The target is the transcriptional regulatory protein DesR.

Target sequence: MIRVLLADDQALVRGALASMLRIEPDIDVVAEVGSGTEVLDAAKRTSPDIALLDVQMPGLDGLAVAAQLRHALPDCRAVICTTFSRPGYLSRAMSAGAAGYVVKDSPPEQLVNAIRRVHSGLRFIDPALAAESLANGASPLTDREADVLRATADGGTVADIAKIVGLTEGTVRNHLSSAIGKTQARTRAEAARLAETNGWL

Starting binder sequence: SDKAFVRREAKRILRKARRGFRDPNEIVREVNREIRYLSRRLPRNPELLKSAIGYLIYFYMTRLEIMRREAA

Computed backbone of the complex, before any changes:
């Protein structure tokens, strides 16, 4: 019996996932949570083998939850389930410690296969996401360039960004210039949007 | 079997959802039609009917989310 925790902030989608998985005789849904911040405590209470995580949750996203689980409950393996095939997101998910990565609108057997293969100790990557990531997946941004672009999304001046990331204004301008060039953007706002769309942030 | 039916219908529903929809009213009409169809085909198995409707909701809600993102 594979014990699964479901995390998705949309209650209707979460209930639908639970109902879908019920058809499988080897899968038991042991917890359902509506936010990323609830996952660790629920996992401690229910001891799931697999945490099936939506990426886009308010507050603590599915990648952050995967990293949290890797540290706190390494026997619970994370499977990311997302609506987007963002090229950079696979690399970030693997770095966070996710063992599986599935697109929500994949064939129904792909989700079940991901759960079963990850439970057996393997990794599972949705073939659609694997092919796309090989073509476009690696972020061209350094960690500092990504930090600076994230701070740009919060708004503000170069001085505000420098304060947020703990760098000089000159250094921030250099990282912005480099990030703008690497994303082929015209502005820092466009660079931030492009990096977000590609899953580099 | 009823389980085999549900698995086949899930694949059909996904293919239909992936074609997309022109407007929200089309989605509502299609969901209502599918619920009526599935109810007629699973009259004595309310748990499997719930599972089939789960696939319907999951794929259609997922498609709606993708369409909203692409429109932005």
């Amino acid at each position: 019996m594979i014990r699964v925790l479901l995390a998705d902030d949309q209650a209707l989608v979460r209930g639908a996932l639970a109902s879908m998985l019920r058809i499988e005789p080897d899968i038991d849904v042991v917890a359902e949570v509506g936010s990323g911040t609830e996952v660790l405590d629920a996992a401690k209470r229910t001891s799931p083998d697999i945490a099936l995580l939506d990426v886009q949750m308010p507050g603590l996203d599915g990648l952050a939850v995967a990293a949290q689980l890797r540290h706190a409950l390494p026997d619970c393996r994370a499977v990311i389930c997302t609506t987007f095939s963002r090229p950079g997101y696979l690399s970030r998910a693997m770095s966070a410690g996710a063992a599986g990565y599935v697109v929500k609108d994949s064939p129904p057997e792909q989700l079940v296969n991901a759960i079963r293969r990850v439970h057996s100790g393997l990794r599972f990557i949705d073939p659609a996401l694997a092919a796309e990531s090989l073509a476009n997946g690696a972020s061209p941004l350094t960690d500092r360039e990504a930090d600076v672009l994230r701070a740009t999304a919060d708004g503000g001046t170069v001085a505000d960004i420098a304060k947020i990331v703990g760098l000089t204004e000159g250094t921030v301008r250099n990282h912005l210039s480099s990030a703008i060039g690497k994303t082929q953007a015209r502005t820092r706002a466009e660079a931030a949007r492009l990096a977000e769309t590609n899953g580099w942030l | 079997s009823d389980k085999a039916f549900v698995r086949r219908e899930a694949k059909r529903i996904l293919r239909k959802a992936r074609r997309g929809f022109r407007d929200p009213n089309e989605i509502v009409r299609e969901v209502n039609r599918e619920i009526r169809y599935l109810s007629r085909r699973l009259p004595r198995n309310p748990e499997l009917l719930k599972s089939a409707i789960g696939y319907l909701i999951y794929f259609y809600m997922t498609r709606l989310e993708i369409m909203r993102r692409e429109a932005a």

All structures and binding effects described here are computed predictions, not measurements.

## Mutant 1: I27L and K50E

Bearing the I27L and K50E substitutions, the binder is predicted to bind more strongly than the starting design. On binder helix 3, K50 sits near the like-charged target R22, whereas E50 forms a salt bridge with it and hydrogen-bonds to target S19. Position 27, on helix 2, makes no lasting target contact with either side chain. Charge reversal is the likelier cause, although it is not tested alone. The double mutant becomes the incumbent.

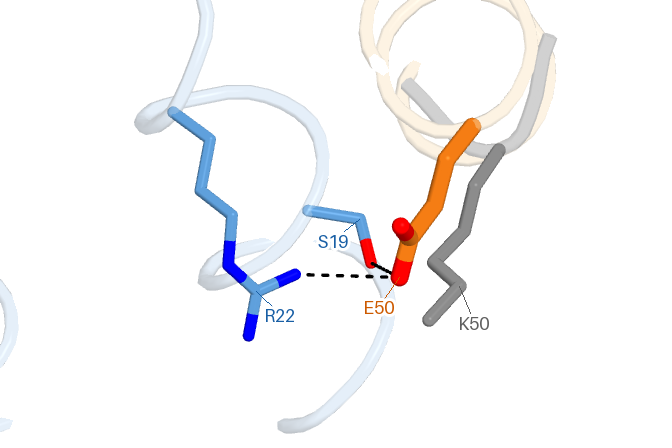
K50E beside target S19 and R22, with the old side chain gray, the new one orange and target residues blue. The close-ups each come from a single predicted structure, whose polar contacts are dashed; the text goes by what most predictions agree on, which may be fewer bonds.

## Mutant 2: G54V

The modelled G54V mutant looks like a far worse binder than the incumbent. G54, on helix 3, only grazes target A16, S19 and M20, and with valine the binder cannot be placed reliably. The helix probably lies too close to the target to admit a branched side chain.

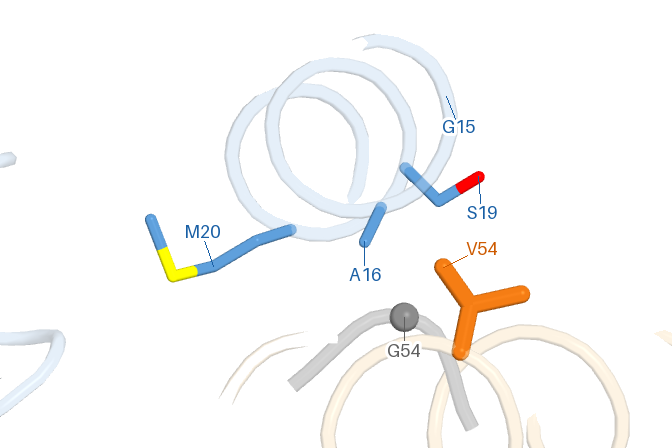
G54V with target G15, A16, S19 and M20.

## Mutant 3: Y55W

The Y55W mutant is a weaker predicted binder than the incumbent. Either ring on helix 3 rests against target M20 and P108, but other contacts shift: binder S51 moves its hydrogen bond from the backbone of target S19 to that of M20, while binder V6 and I66 lose target I23 and D105, respectively. The larger ring may alter how the binder sits.

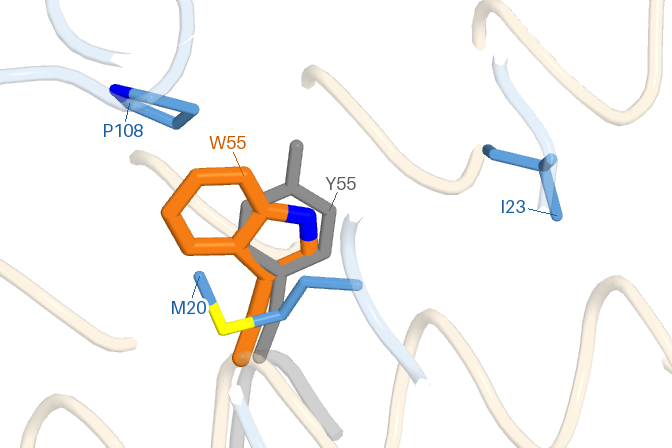
Y55W with target M20, I23 and P108.

## Mutant 4: L48F and I57M

After L48F and I57M, both on helix 3, the binder is expected to lose affinity relative to the incumbent. F48 keeps leucine's contact with target I23. I57 lies against target L12 and A16, whereas M57 merely brushes A16, and binder M61 also loses L12. Poorer hydrophobic packing may explain the loss, but neither substitution is isolated.

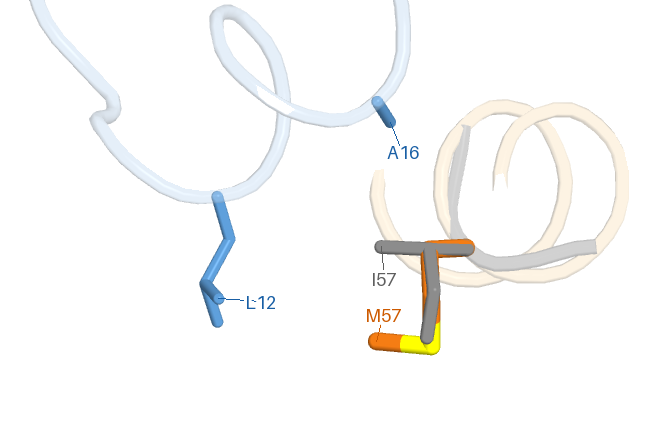
I57M with target L12 and A16.

## Mutant 5: S51A

Applied to the incumbent, S51A is predicted to favor binding. This helix 3 residue gives up a hydrogen bond to the backbone of target S19 and settles against target I23, suggesting that a small nonpolar group suits the site. Binder K3 trades packing against I23 for a hydrogen bond to its backbone, and binder K11 gains a salt bridge to target E109. S51A is carried forward.

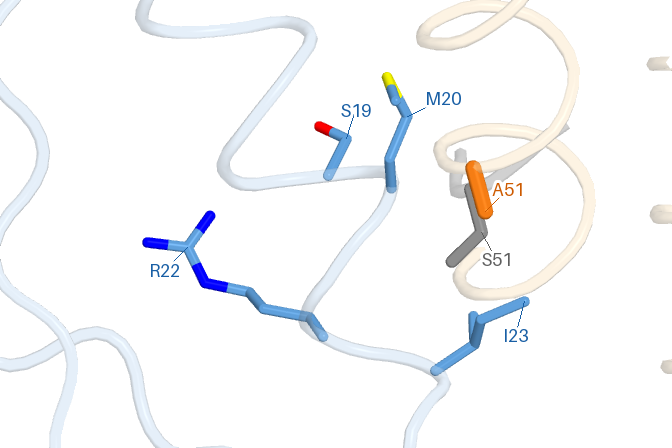
S51A with target S19, M20, R22 and I23.

## Mutant 6: E50S and G54V

Between the incumbent and the E50S/G54V mutant, the better predicted binder is the incumbent, by far. Binder E50 now only skims target S19, and G54 skims target A16 and M20. The mutant yields no trustworthy binding geometry. G54V behaves this way alone, so it probably suffices to explain the result.

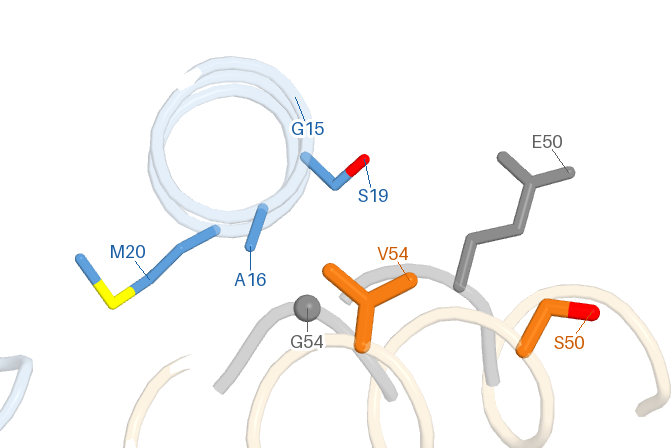
G54V and E50S with target G15, A16, S19 and M20.

## Mutant 7: L14Y

With L14Y, the binder is computed to bind more strongly than the incumbent. On helix 1, leucine contacts target D105 and P107, while tyrosine also covers S106 and P108. Its broad ring plausibly fits this loop better. Binder R18 gains packing and a salt bridge with target D105, although binder Y58 loses target V13 and its hydrogen bond to the target K104 backbone. L14Y joins the incumbent.

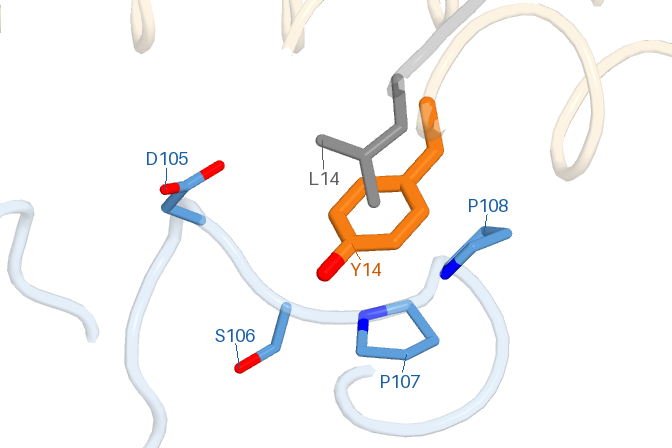
L14Y with target D105, S106, P107 and P108.

## Mutant 8: F59W

In the prediction, F59W looks far worse than the incumbent. On helix 3, tryptophan retains phenylalanine's contact with target P108 and adds hydrogen bonds to the backbone of target K104 and S106. However, binder R18 loses its packing and backbone hydrogen bond with target D105. The extra bulk may disturb the fit around this loop.

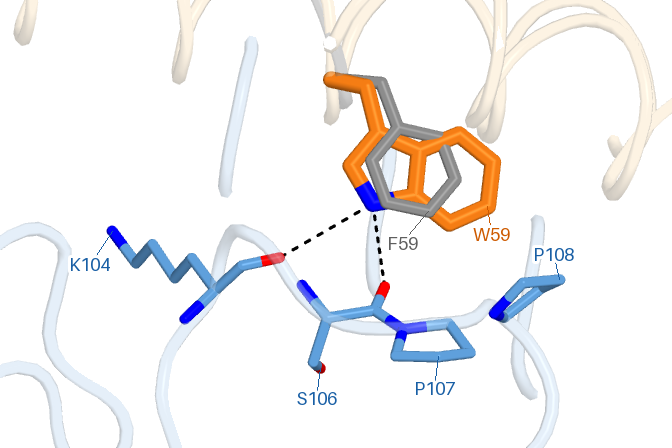
F59W with target K104, S106, P107 and P108.

## Mutant 9: M61I

The M61I mutant is essentially no different from the incumbent in predicted binding. On helix 3, methionine contacts target V13, and isoleucine reaches target L12 as well. Either hydrophobic side chain appears adequate, and M61 stays.

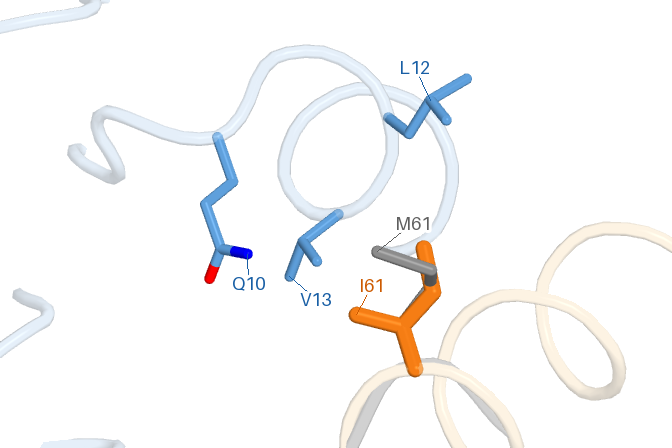
M61I with target Q10, L12 and V13.

## Mutant 10: E50R

After E50R, the binder is expected to roughly match the incumbent in affinity. Both side chains make only glancing contact with target S19. Tolerance of arginine suggests that charge here matters little in the current design, which cautions against crediting the earlier gain to the salt bridge with target R22. E50 stays.

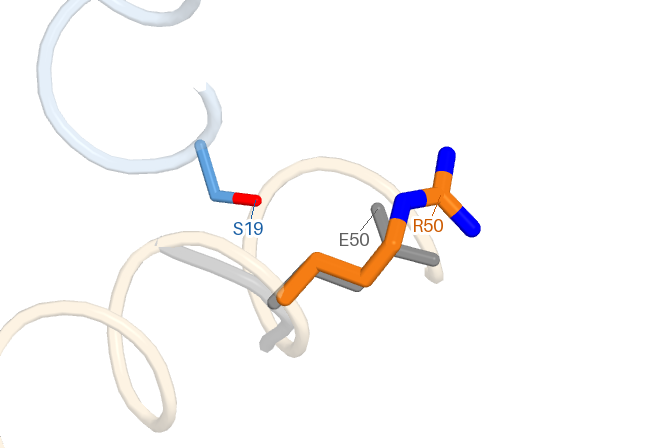
E50R with target S19.

## Mutant 11: Y14I

Applied to the incumbent, Y14I strongly disfavors predicted binding. Tyrosine spans the target loop from D105 to P108, whereas the mutant has no dependable placement on the target. A shorter, β-branched side chain presumably cannot cover the loop as the ring does.

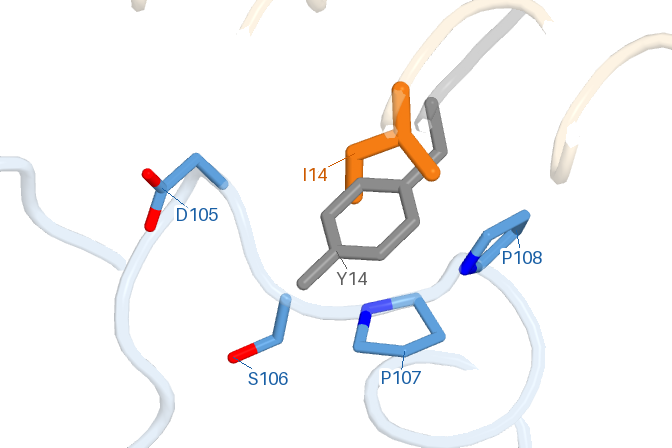
Y14I with target D105, S106, P107 and P108.

## Mutant 12: K11E

Of the incumbent and the K11E mutant, neither is clearly the better predicted binder. On helix 1, lysine leans on target P108; glutamate loses that contact and approaches the like-charged target E109. These changes look unfavorable and do not explain the even outcome. K11 stays.

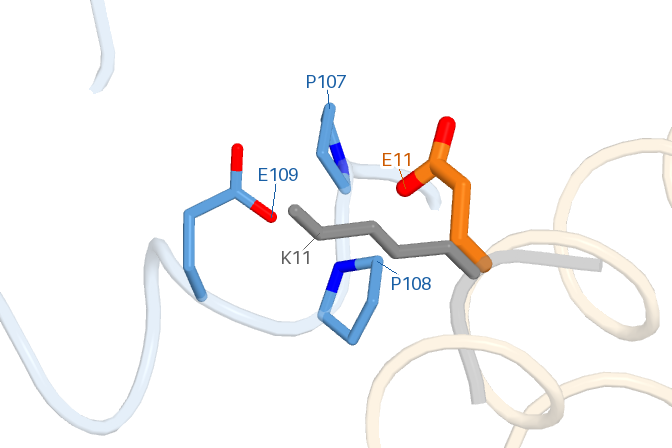
K11E with target P107, P108 and E109.

## Mutant 13: Y14L and E47K

Bearing Y14L and E47K, the binder is predicted to bind less strongly than the incumbent. L14 keeps only target D105 among tyrosine's loop contacts, and binder R18 loses its salt bridge to that residue. On helix 3, E47 grazes target R22 and I23, while K47 lies against R22. The earlier gain from L14Y points to the reversion as the cause, though E47K may contribute.

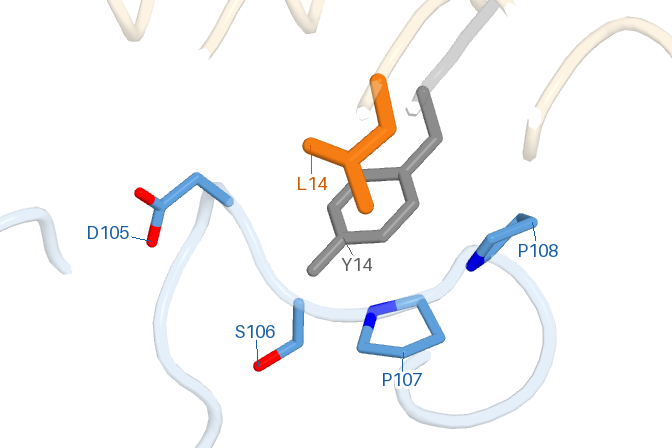
Y14L with target D105, S106, P107 and P108.

## Mutant 14: E65D

As modelled, E65D looks neither better nor worse than the incumbent. The shorter acid on helix 3 exchanges packing against target T83 and F84 for a hydrogen bond to target Q10. These effects may offset each other, and E65 stays.

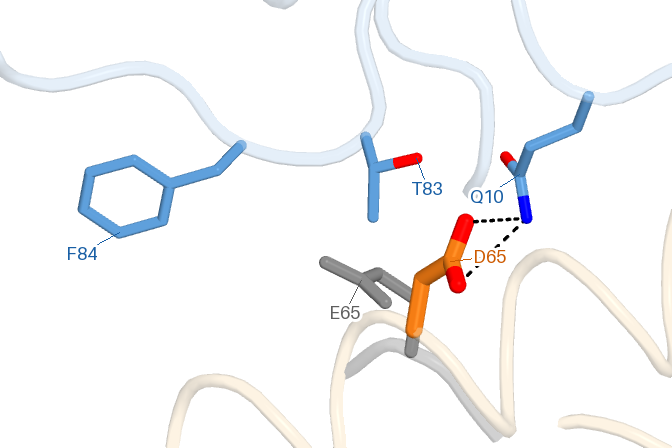
E65D with target Q10, T83 and F84.

## Mutant 15: Y58Q

The Y58Q mutant is a far weaker predicted binder than the incumbent. On helix 3, glutamine still meets target L17, M20 and K104 and even adds a hydrogen bond to the K104 backbone, so its contacts alone do not explain the loss. A slimmer, polar side chain probably fills this largely hydrophobic site less well than a ring.

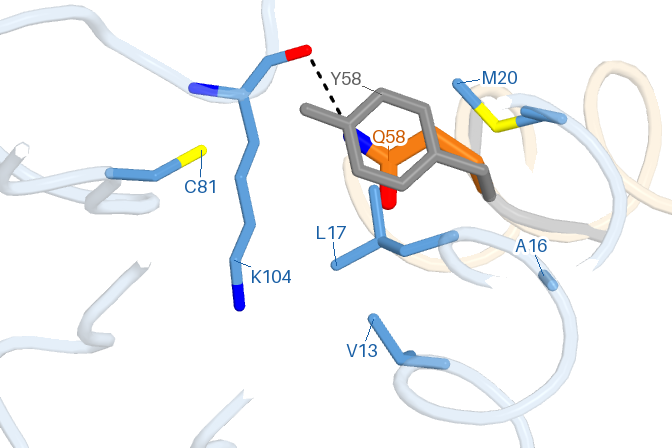
Y58Q with target V13, A16, L17, M20, C81 and K104.

## Mutant 16: A10V and Y55V

After A10V and Y55V, the binder shows a large computed loss in affinity relative to the incumbent. Binder A10, on helix 1, and Y55 both contact target P108, and Y55 also covers target M20. No credible complex emerges for the mutant. Crowding at position 10, loss of the ring at 55, or both could be responsible.

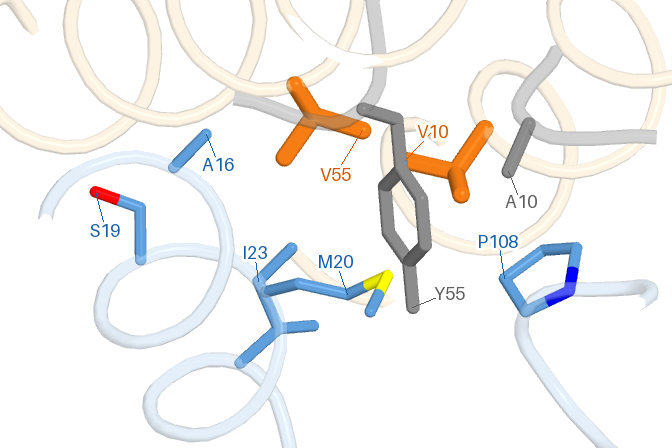
Y55V and A10V with target A16, S19, M20, I23 and P108.

## Mutant 17: R69F

Applied to the incumbent, R69F is predicted to be roughly neutral for binding. Both side chains, near the end of helix 3, contact target F84. Phenylalanine forfeits a hydrogen bond to target Q56 but removes a like charge near target R86, possibly an even trade. R69 stays.

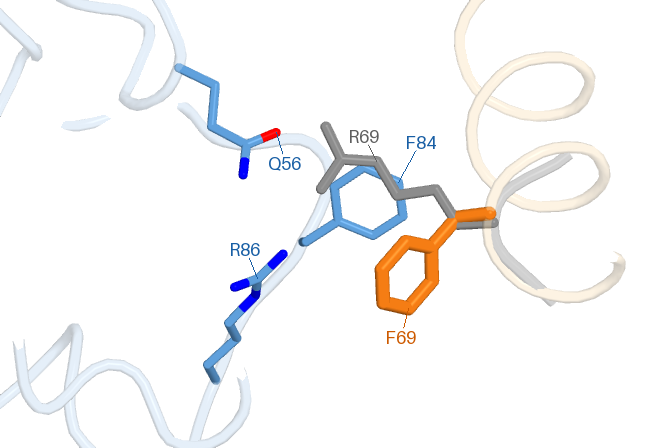
R69F with target Q56, F84 and R86.

## Mutant 18: G54S

Between the incumbent and the G54S mutant, the better predicted binder is the incumbent. Serine presses against target A16, which glycine only brushes, while binder I57 loses A16 and binder M61 loses target V13. Even a small side chain appears to wedge the helices apart, though at less cost than valine.

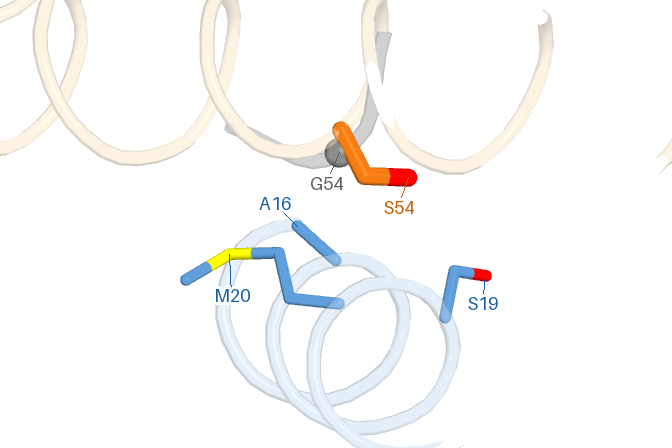
G54S with target A16, S19 and M20.

## The resulting design

The best design carries L14Y, I27L, K50E and S51A. It is predicted to bind far better than the starting design, and its interface is modelled with confidence.

Final binder sequence: SDKAFVRREAKRIYRKARRGFRDPNELVREVNREIRYLSRRLPRNPELLEAAIGYLIYFYMTRLEIMRREAA

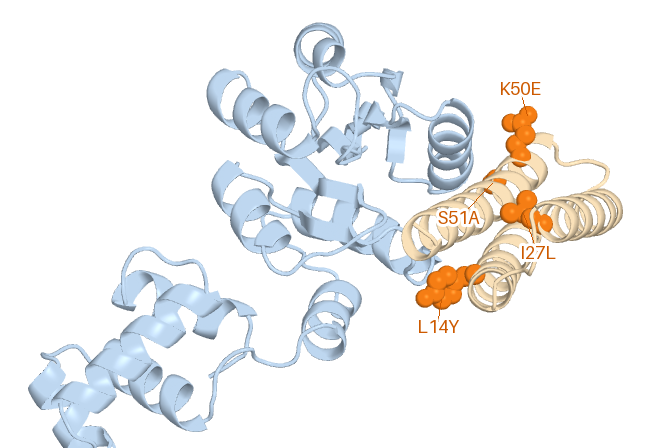
The final complex, with the target pale blue, the binder pale orange and side chains that differ from the start as orange spheres.

The predictions favor a binder whose helices 1 and 3 cover the target's hydrophobic helical face from L12 to I23 and its loop from K104 to P108. Aromatic binder residues appear to carry the interface: Y14 along the loop, Y58 against target L17, M20 and K104, and Y55 and F59 around target P108. Close to the target helix, glycine is preferred at binder position 54 and alanine at 51. Binder I57 adds hydrophobic contact with target L12 and A16, and binder R18 and R63 pair with target D105, although none of these is tested alone. Binder positions 11, 50, 61, 65 and 69 tolerate the alternatives tried in the final design.

The predictions argue against adding a side chain at binder position 54, enlarging 55 or 59 to tryptophan, removing the ring at 14 or 58, or placing valines at both 10 and 55. Overall, they favor side chains sized to their sites over additional hydrogen bonds.